How do you grip a protein surface that is greasy in one spot and charged in the next? This site on an mRNA-degrading endonuclease from Chloroflexota poses that problem. Valines, isoleucines, a proline and a tyrosine offer oily, flat contact, while aspartates and a glutamate nearby carry negative charge and hold on to water unless something pays them back. A binder has to satisfy both characters at once. The binder here is an antibody Fv, a heavy and a light variable domain that reach the target through their CDR loops. Every structure below is modelled, and every gain, loss or tie is a computed estimate, not a measurement.

Target sequence: MTECPDRGDLITCYFGDTSGHEQSGYRRALVLSPIVINYPSHLAIVCPTTNQKRGYPFEVDIPEGLKVTGVILVNQLRTVDWSSRNVEIIDHLPKYELSKVQSLIAKLIF
Starting design, heavy and light chains: VH: QVQLVQSGAEVKKPGSSVKVSCKASGGSSGAYYYSWVRQAPGQGLEWMGGIVNLAGVINYAQKFQGRVTITADESTSTAYMELSSLRSEDTAVYYCARQDLSRRSNTVMDIWGQGTMVTVSS VL: DIQMTQSPSTLSASVGDRVTITCRASQSVRTKLAWYQQKPGKAPKLLIYKASTLQSGVPSRFSGSGSGTEFTLTISSLQPDDFATYYCQQYSSKPFTFGGGTKVEIK

In silico complex, binder last:
């Protein structure tokens, strides 16, 4: 069942772009945008995760003990239509790691 | 238990406007989506639009775009719907309904106001 | 807009009858479908959401089924309190849209 995702949620979602160099396919992701925006817009801003750590500056480690492992790819943020997809909320990122992601996003955009 | 208490019945002339209020009693300091749904006498239910109380993000049904204004006042836990350029066809009971966005159960409009009768007559 | 077609529009039944009401969406709403009961002069009351999940406090004689475009509300043994009008509503996309209603009357 699809629930409206909230900031900090770790979800499963399908990224349908198979062209270019961006991550595509069925992925786990971190939700960045808050539920108060996501619910009325039907959209959520997310960063995908991967188990293929490369040590790049825009990777944030996912802490031990979560149902999602690996790193968050902060430079691959995108918008998804959570309401038309089979989104499942599977865990929640702790505040410390979420703050690191937010700081990196700030460097990317500001 | 939270109740949605709406403003009282109104009788309006064609061409005027009406503003209906919907107050959440019992306090609520969370993220909520307030919907407005109307029902003409003997007719079905029609969704008009809704608003997220905290962010002020608004959705309008296209049928009402340009005539309806939906607002919320978080300090008083009150949502408002204003319908302008009233016609006799706007005679209906107007309901507010609320959804708690902090709940992951993904419920929809589970708390409803008592309804406000708006009669448009010349 | 997703159109919701509800049938029948009126249904005559006796206490104890099994009542089935159907709702059809013009395009898939997946499981984002709710059922409401409304009595005259009262606000609608949520019965079922997510197509089949019973709202807290609703009697177990009510059940919902379906996904995609076809949905059913069933009352397994009609009680006197169940004579009312029933509406389906999709909440998959805005605008939220309701079926035309099914009035369940005493036979």
């Amino acid at each position: 069942m699809t629930e409206c995702p909230d900031r900090g949620d770790l979800i499963t979602c399908y990224f349908g772009d198979t062209s270019g160099h961006e991550q595509s396919g069925y992925r786990r992701a971190l939700v960045l945008s808050p539920i108060v925006i996501n619910y009325p817009s039907h959209l959520a801003i997310v960063c995908p995760t991967t188990n293929q750590k490369r040590g790049y500056p825009f990777e944030v480690d996912i802490p031990e003990g979560l149902k999602v492992t690996g790193v968050i790819l902060v430079n691959q943020l995108r918008t998804v239509d959570w309401s038309s997809r089979n989104v499942e909320i599977i865990d929640h990122l702790p505040k410390y790691e979420l703050s690191k992601v937010q700081s990196l996003i700030a460097k990317l955009i500001f | 238990q939270v109740q949605l208490v709406q403003s009282g019945a109104e009788v309006k002339k064609p061409g005027s406007s009406v503003k209906v209020s919907c107050k959440a009693s019992g306090g609520s300091s969370g993220a909520y989506y307030y919907s407005w749904v109307r029902q003409a006498p003997g007719q079905g239910l029609e969704w008009m639009g809704g608003i997220v109380n905290l962010a002020g993000v608004i959705n309008y049904a296209q049928k009402f775009q340009g005539r309806v204004t939906i607002t919320a006042d978080e300090s008083t836990s009150t949502a408002y719907m204003e319908l302008s350029s009233l016609r006799s066809e706007d005679t209906a009971v107007y309901y507010c309904a609320r959804q708690d966005l902090s709940r992951r159960s993904n419920t929809v409009m589970d708390i409803w106001g008592q309804g406000t009768m708006v009669t448009v007559s010349s | 807009d997703i159109q919701m077609t509800q049938s029948p529009s009126t249904l005559s039944a006796s206490v104890g009858d099994r009542v089935t009401i159907t709702c059809r969406a013009s395009q898939s709403v997946r499981t984002k479908l709710a059922w409401y009961q409304q009595k005259p002069g009262k606000a609608p009351k949520l019965l079922i959401y997510k197509a089949s999940t019973l709202q807290s406090g609703v009697p177990s004689r009510f059940s919902g089924s379906g996904s995609g475009t076809e949905f059913t509300l069933t009352i397994s043994s009609l009680q006197p309190d169940d004579f009312a009008t029933y509406y389906c509503q999709q909440y998959s996309s805005k605008p939220f849209t309701f079926g035309g209603g099914t009035k369940v009357e005493i036979k």

Binder residues carry the prefix H: or L: for their chain, and target residues carry none. Numbers simply count along each chain as shown, so they won't match standard antibody numbering. The starting design has no predicted pose worth trusting, so its own contacts can't be read. Each variant is compared with the best design so far, and a mutation is kept only if it beats that design.

Is predicted binding tighter or looser after arginine 104 to asparagine in the third heavy-chain CDR loop?

Result: Looser, by prediction, so H:Arg104 stays. Neither version gives a reliable pose, so no contact can be blamed. The plain chemical change is the loss of a positive charge and a long side chain. Near a target surface rich in acids, that may well be a cost, but this is an inference.

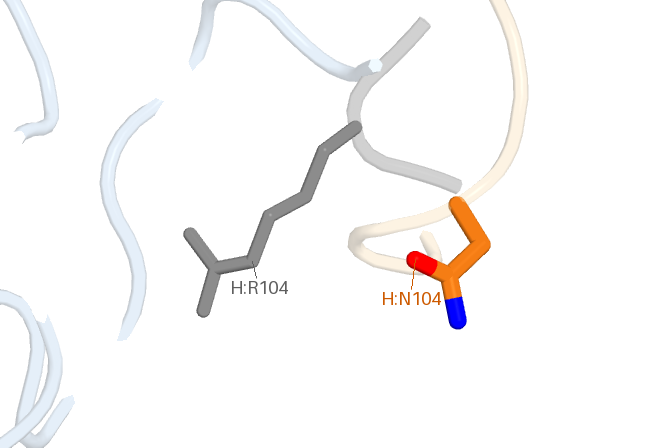
H: arginine 104 to asparagine, with the old side chain in gray, the new one in orange and the old binder laid onto the new pose; target residues would be blue, but none is close enough to be drawn. Only one of the repeated predictions is pictured each time, with dashes for its possible hydrogen bonds; the discussion ignores those that don't recur across predictions.

Could arginine 30 to aspartate, in the first light-chain CDR loop, give the binder a tighter predicted hold on the target?

Result: No, the predicted hold stays similar, and L:Arg30 is kept. This mutation swaps a positive charge for a negative one, which could matter a great deal beside acids. Here the estimate hardly moves, and without a dependable pose on either side, the contacts can't say why.

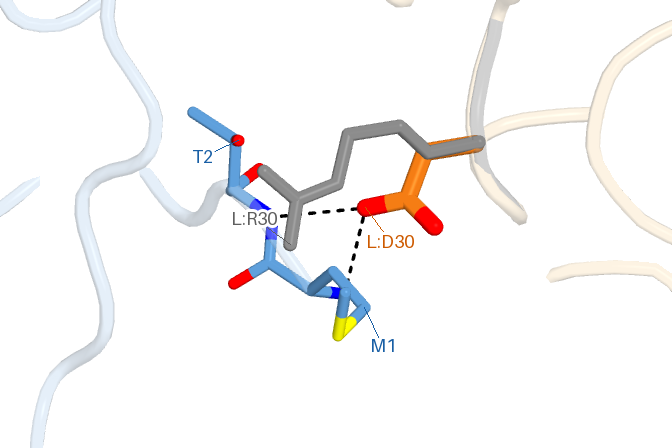
L: arginine 30 to aspartate, the old binder laid onto the new pose, with target residues Met1 and Thr2.

Which better describes the serine 105 to histidine variant, in the third heavy-chain loop: a stronger predicted binder than the best design so far, or a weaker one?

Result: Neither; the two are predicted to bind about equally, and H:Ser105 stays. The old serine has no readable contact, while the new histidine rests against Glu3 in the model. A larger, polar ring beside an acid sounds useful, yet that touch brings no predicted gain.

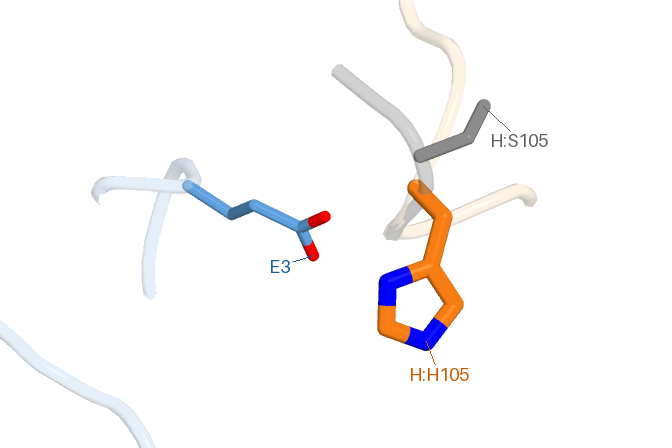
H: serine 105 to histidine, with target residue Glu3.

I only have budget for variants that improve predicted binding. Does leucine 101 to glycine, also in the third heavy-chain loop, qualify?

Result: It doesn't; predicted binding goes down, and H:Leu101 stays. The models offer no trustworthy contacts before or after. Glycine removes the whole greasy side chain and leaves the loop more flexible, and either effect could plausibly hurt.

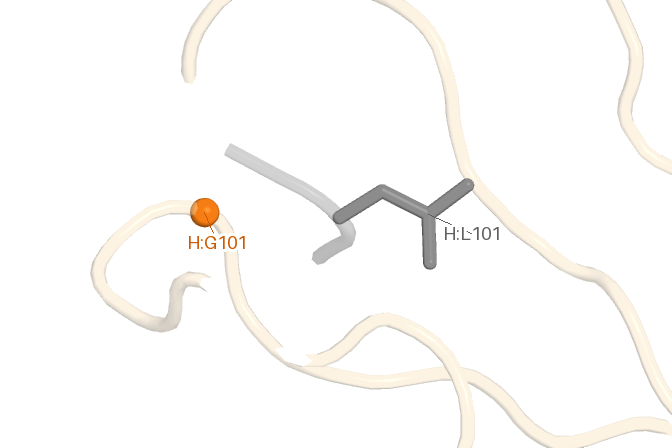
H: leucine 101 to glycine, the old binder laid onto the new pose, with no target residue close enough to be drawn.

Explain what a pair of mutations does to predicted binding: H: asparagine 59 to phenylalanine in the second heavy-chain loop, together with L: arginine 30 to glutamate.

Result: The pair is predicted to impair binding, and neither mutation is carried forward. No reliable pose shows how. A similar charge reversal at L:Arg30, to aspartate, made little difference alone, which casts some suspicion on the bulky, greasy phenylalanine. But neither of these two mutations is tested by itself, so the blame stays shared.

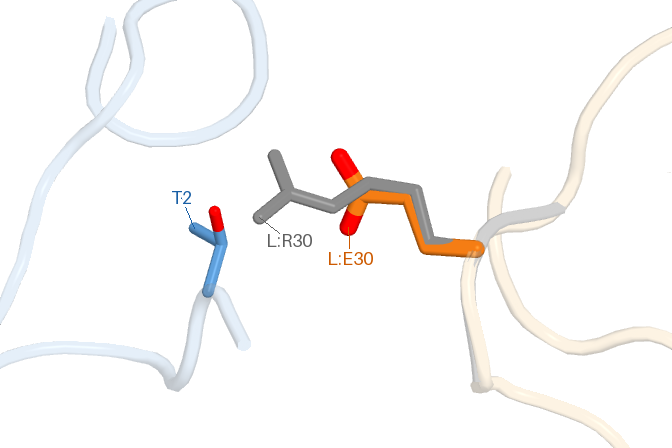
L: arginine 30 to glutamate, the old binder laid onto the new pose, with target residue Thr2.

Tighter or looser predicted binding after serine 105 to glutamate in the heavy chain?

Result: Neither, really; the prediction is about level, and H:Ser105 stays. There is no dependable pose to read. Putting a negative charge near Glu3 might be expected to cause repulsion, but no clear penalty appears. Along with the histidine result, this suggests that the position tolerates quite different side chains.

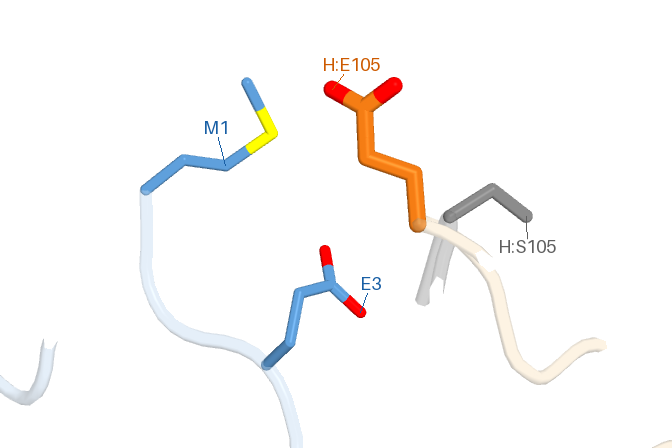
H: serine 105 to glutamate, with target residues Met1 and Glu3.

Could tyrosine 33 to phenylalanine, in the first heavy-chain loop, give the binder a tighter predicted hold?

Result: No, the predicted hold stays similar, and H:Tyr33 is kept. The mutation removes only a hydroxyl and keeps the aromatic ring. The contacts are still unreadable, but the tie hints that the hydroxyl contributes little here.

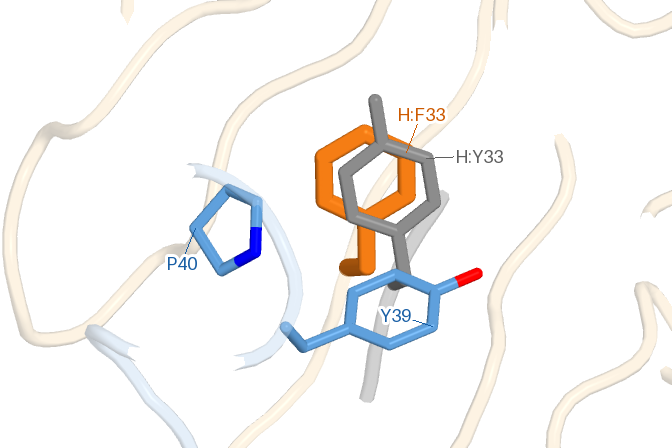
H: tyrosine 33 to phenylalanine, with target residues Tyr39 and Pro40.

Which better describes the variant with H: glutamine 99 to glutamate and L: serine 93 to arginine, one mutation in the third loop of each chain: a stronger predicted binder, or a weaker one?

Result: A stronger binder, by a large predicted margin, and both mutations are carried forward. The model now settles into a pose that can be read. H:Glu99 hydrogen-bonds to Tyr39. L:Arg93 forms a salt bridge with Asp81, hydrogen-bonds to His42 and Ser83, and lies against His42. Pairing a positive charge with Asp81 is a sensible reason for part of the gain, but the mutations came together and their shares can't be separated.

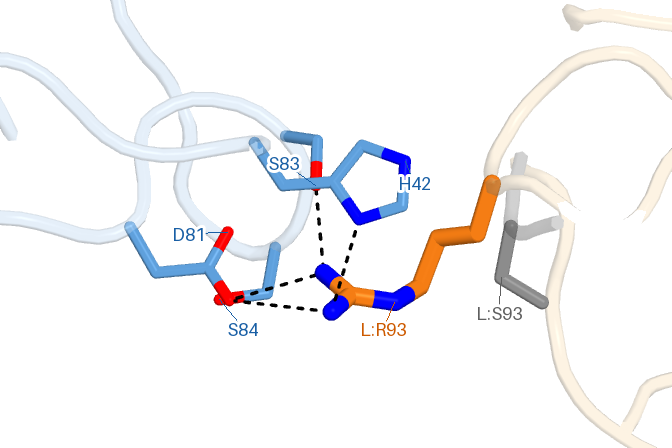
L: serine 93 to arginine, with target residues His42, Asp81, Ser83 and Ser84.

I only have budget for variants that improve predicted binding. Does lysine 94 to arginine, in the third light-chain loop, qualify?

Result: It doesn't; predicted binding goes down, and L:Lys94 stays. The lysine side chain hydrogen-bonds to the backbone of Tyr39 and lies along Tyr39 and Pro40, while the residue's own backbone hydrogen-bonds to His42. Arginine keeps the bond to Tyr39 and reaches His42 with its side chain, but gives up the Pro40 contact and the backbone bond. The charge is the same, so the bulkier head group probably disturbs a good fit.

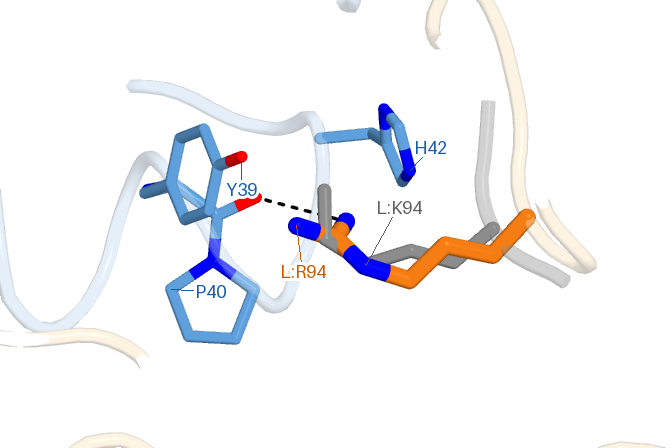
L: lysine 94 to arginine, with target residues Tyr39, Pro40 and His42.

Explain what threonine 53 to asparagine, in the second light-chain loop, does to predicted binding.

Result: It leaves predicted binding about unchanged, and L:Thr53 stays. Neither side chain keeps a lasting contact with the target, so one small polar group replacing another has little to act on.

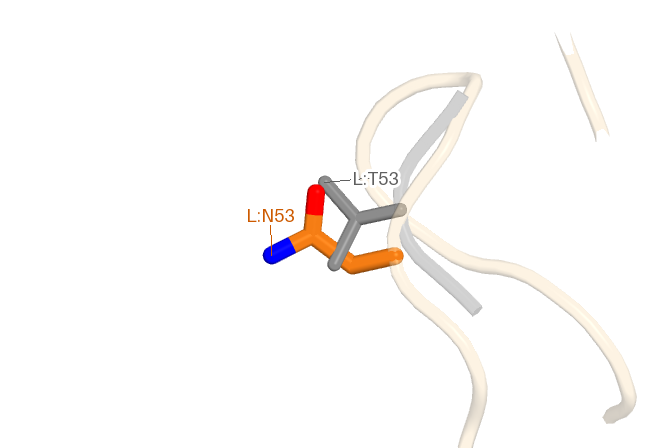
L: threonine 53 to asparagine, with no target residue close enough to be drawn.

Tighter or looser predicted binding after valine 57 to isoleucine in the second heavy-chain loop?

Result: Neither, really, as far as the prediction can tell, and H:Val57 stays. Valine sits against Pro40; isoleucine keeps that contact and adds Ile37. The extra greasy reach doesn't register as a gain, perhaps because valine already covers what matters here.

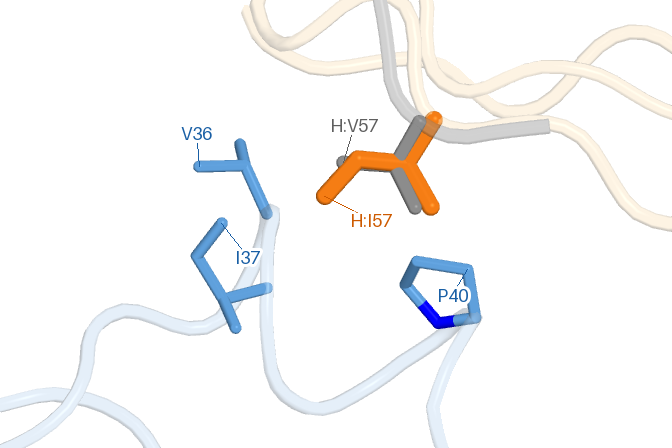
H: valine 57 to isoleucine, with target residues Val36, Ile37 and Pro40.

Could lysine 32 to threonine, in the first light-chain loop, give the binder a tighter predicted hold?

Result: No, the predicted hold stays similar, and L:Lys32 is kept. Lysine hydrogen-bonds to the backbone of Thr2, whereas the shorter threonine only grazes that residue. Meanwhile L:Arg30 picks up a hydrogen bond to the backbone of Ser84, which may offset the loss.

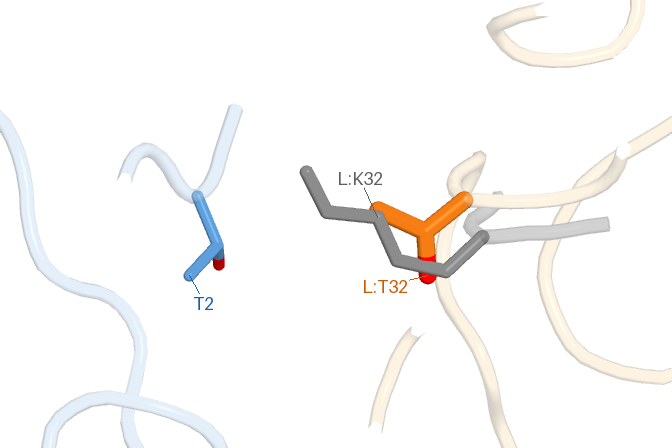
L: lysine 32 to threonine, with target residue Thr2.

Which better describes the H: tyrosine 33 to tryptophan variant: a stronger predicted binder than the best design so far, or a weaker one?

Result: A weaker one, by prediction, so H:Tyr33 stays. Tyrosine stacks up against Tyr39, and tryptophan touches both Tyr39 and Pro40. More contact with a worse outcome means the contact list doesn't explain the result. Since the slimmer phenylalanine was tolerated, excess bulk is a reasonable suspect.

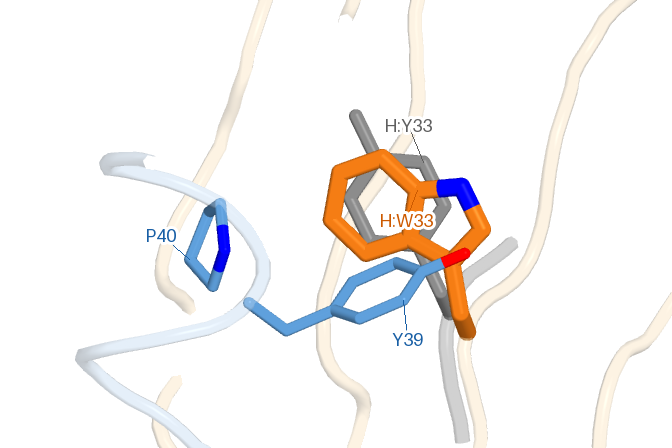
H: tyrosine 33 to tryptophan, with target residues Tyr39 and Pro40.

I only have budget for variants that improve predicted binding. Does alanine 31 to lysine, in the first heavy-chain loop, qualify?

Result: It qualifies; predicted binding goes up, and H:Lys31 is carried forward. Alanine makes only slight contact with Val36. Lysine lies more fully against Val36 and forms a salt bridge with Asp6, so its long chain and its positive charge both find a partner.

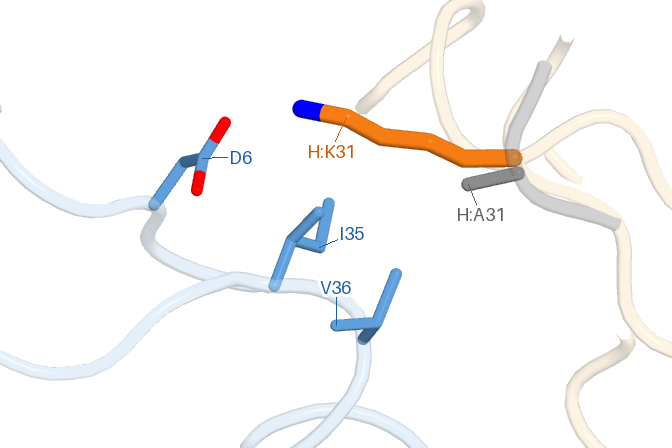
H: alanine 31 to lysine, with target residues Asp6, Ile35 and Val36.

Explain what threonine 107 to isoleucine, in the third heavy-chain loop, does to predicted binding.

Result: It is predicted to enhance binding, and H:Ile107 joins the best design. Both side chains rest against Tyr39, so the contact partner doesn't change. Isoleucine is larger and greasier, which probably suits an aromatic neighbor better.

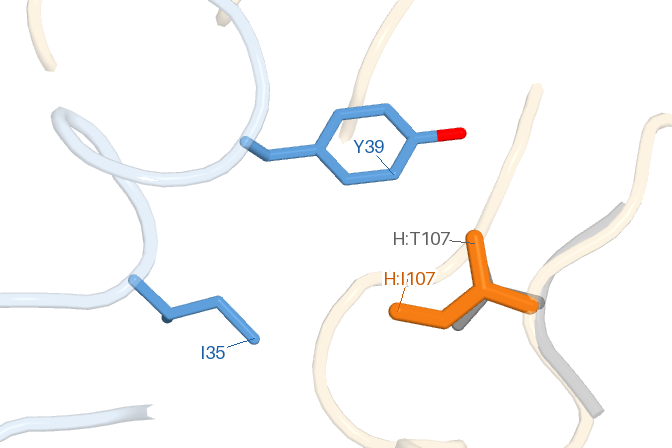
H: threonine 107 to isoleucine, with target residues Ile35 and Tyr39.

That variant is the overall best. It carries H:Lys31, H:Glu99, H:Ile107 and L:Arg93, and is predicted to bind far better than the start, through an interface modelled with confidence.

Final design, heavy and light chains: VH: QVQLVQSGAEVKKPGSSVKVSCKASGGSSGKYYYSWVRQAPGQGLEWMGGIVNLAGVINYAQKFQGRVTITADESTSTAYMELSSLRSEDTAVYYCAREDLSRRSNIVMDIWGQGTMVTVSS VL: DIQMTQSPSTLSASVGDRVTITCRASQSVRTKLAWYQQKPGKAPKLLIYKASTLQSGVPSRFSGSGSGTEFTLTISSLQPDDFATYYCQQYSRKPFTFGGGTKVEIK

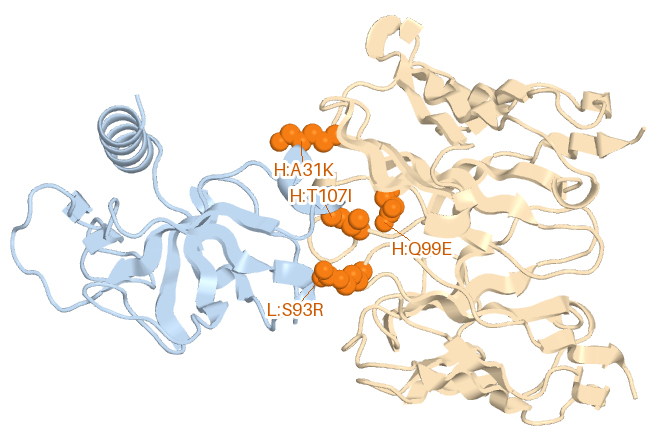
The whole final complex, with the target in pale blue, the binder in pale orange and the side chains that differ from the start as orange spheres.

What does this target want from a binder? The predictions favor greasy side chains over its oily center. H:Leu101 and H:Ile107 meet Tyr39 there, with H:Leu101 also reaching Val36, and H:Val57 covers Pro40. H:Tyr33 supplies a ring against Tyr39; phenylalanine does about as well, but tryptophan is best avoided. Stripping position 101 to glycine is also disfavored.

Around that center, they favor positive charge facing the acids. H:Arg104 bridges Glu3 and Asp9 in the final model, which fits the loss seen with asparagine. L:Arg93 pairs with Asp81, though its benefit was never separated from that of H:Glu99, which bonds to Tyr39. H:Lys31 is favored too, but its bridge to Asp6 is absent from the final model, where only the Val36 contact remains, so that salt bridge deserves some doubt.

Positive charge alone isn't enough: at L:94, lysine is preferred to arginine. H:Asn59, which touches Pro40 and bonds to its backbone, is best left alone, although phenylalanine there was tried only alongside a second mutation. Positions H:105, L:32 and L:53 look more forgiving, at least for the changes tried, as does L:30 for aspartate, though that swap and those at H:105 were judged before the pose became clear.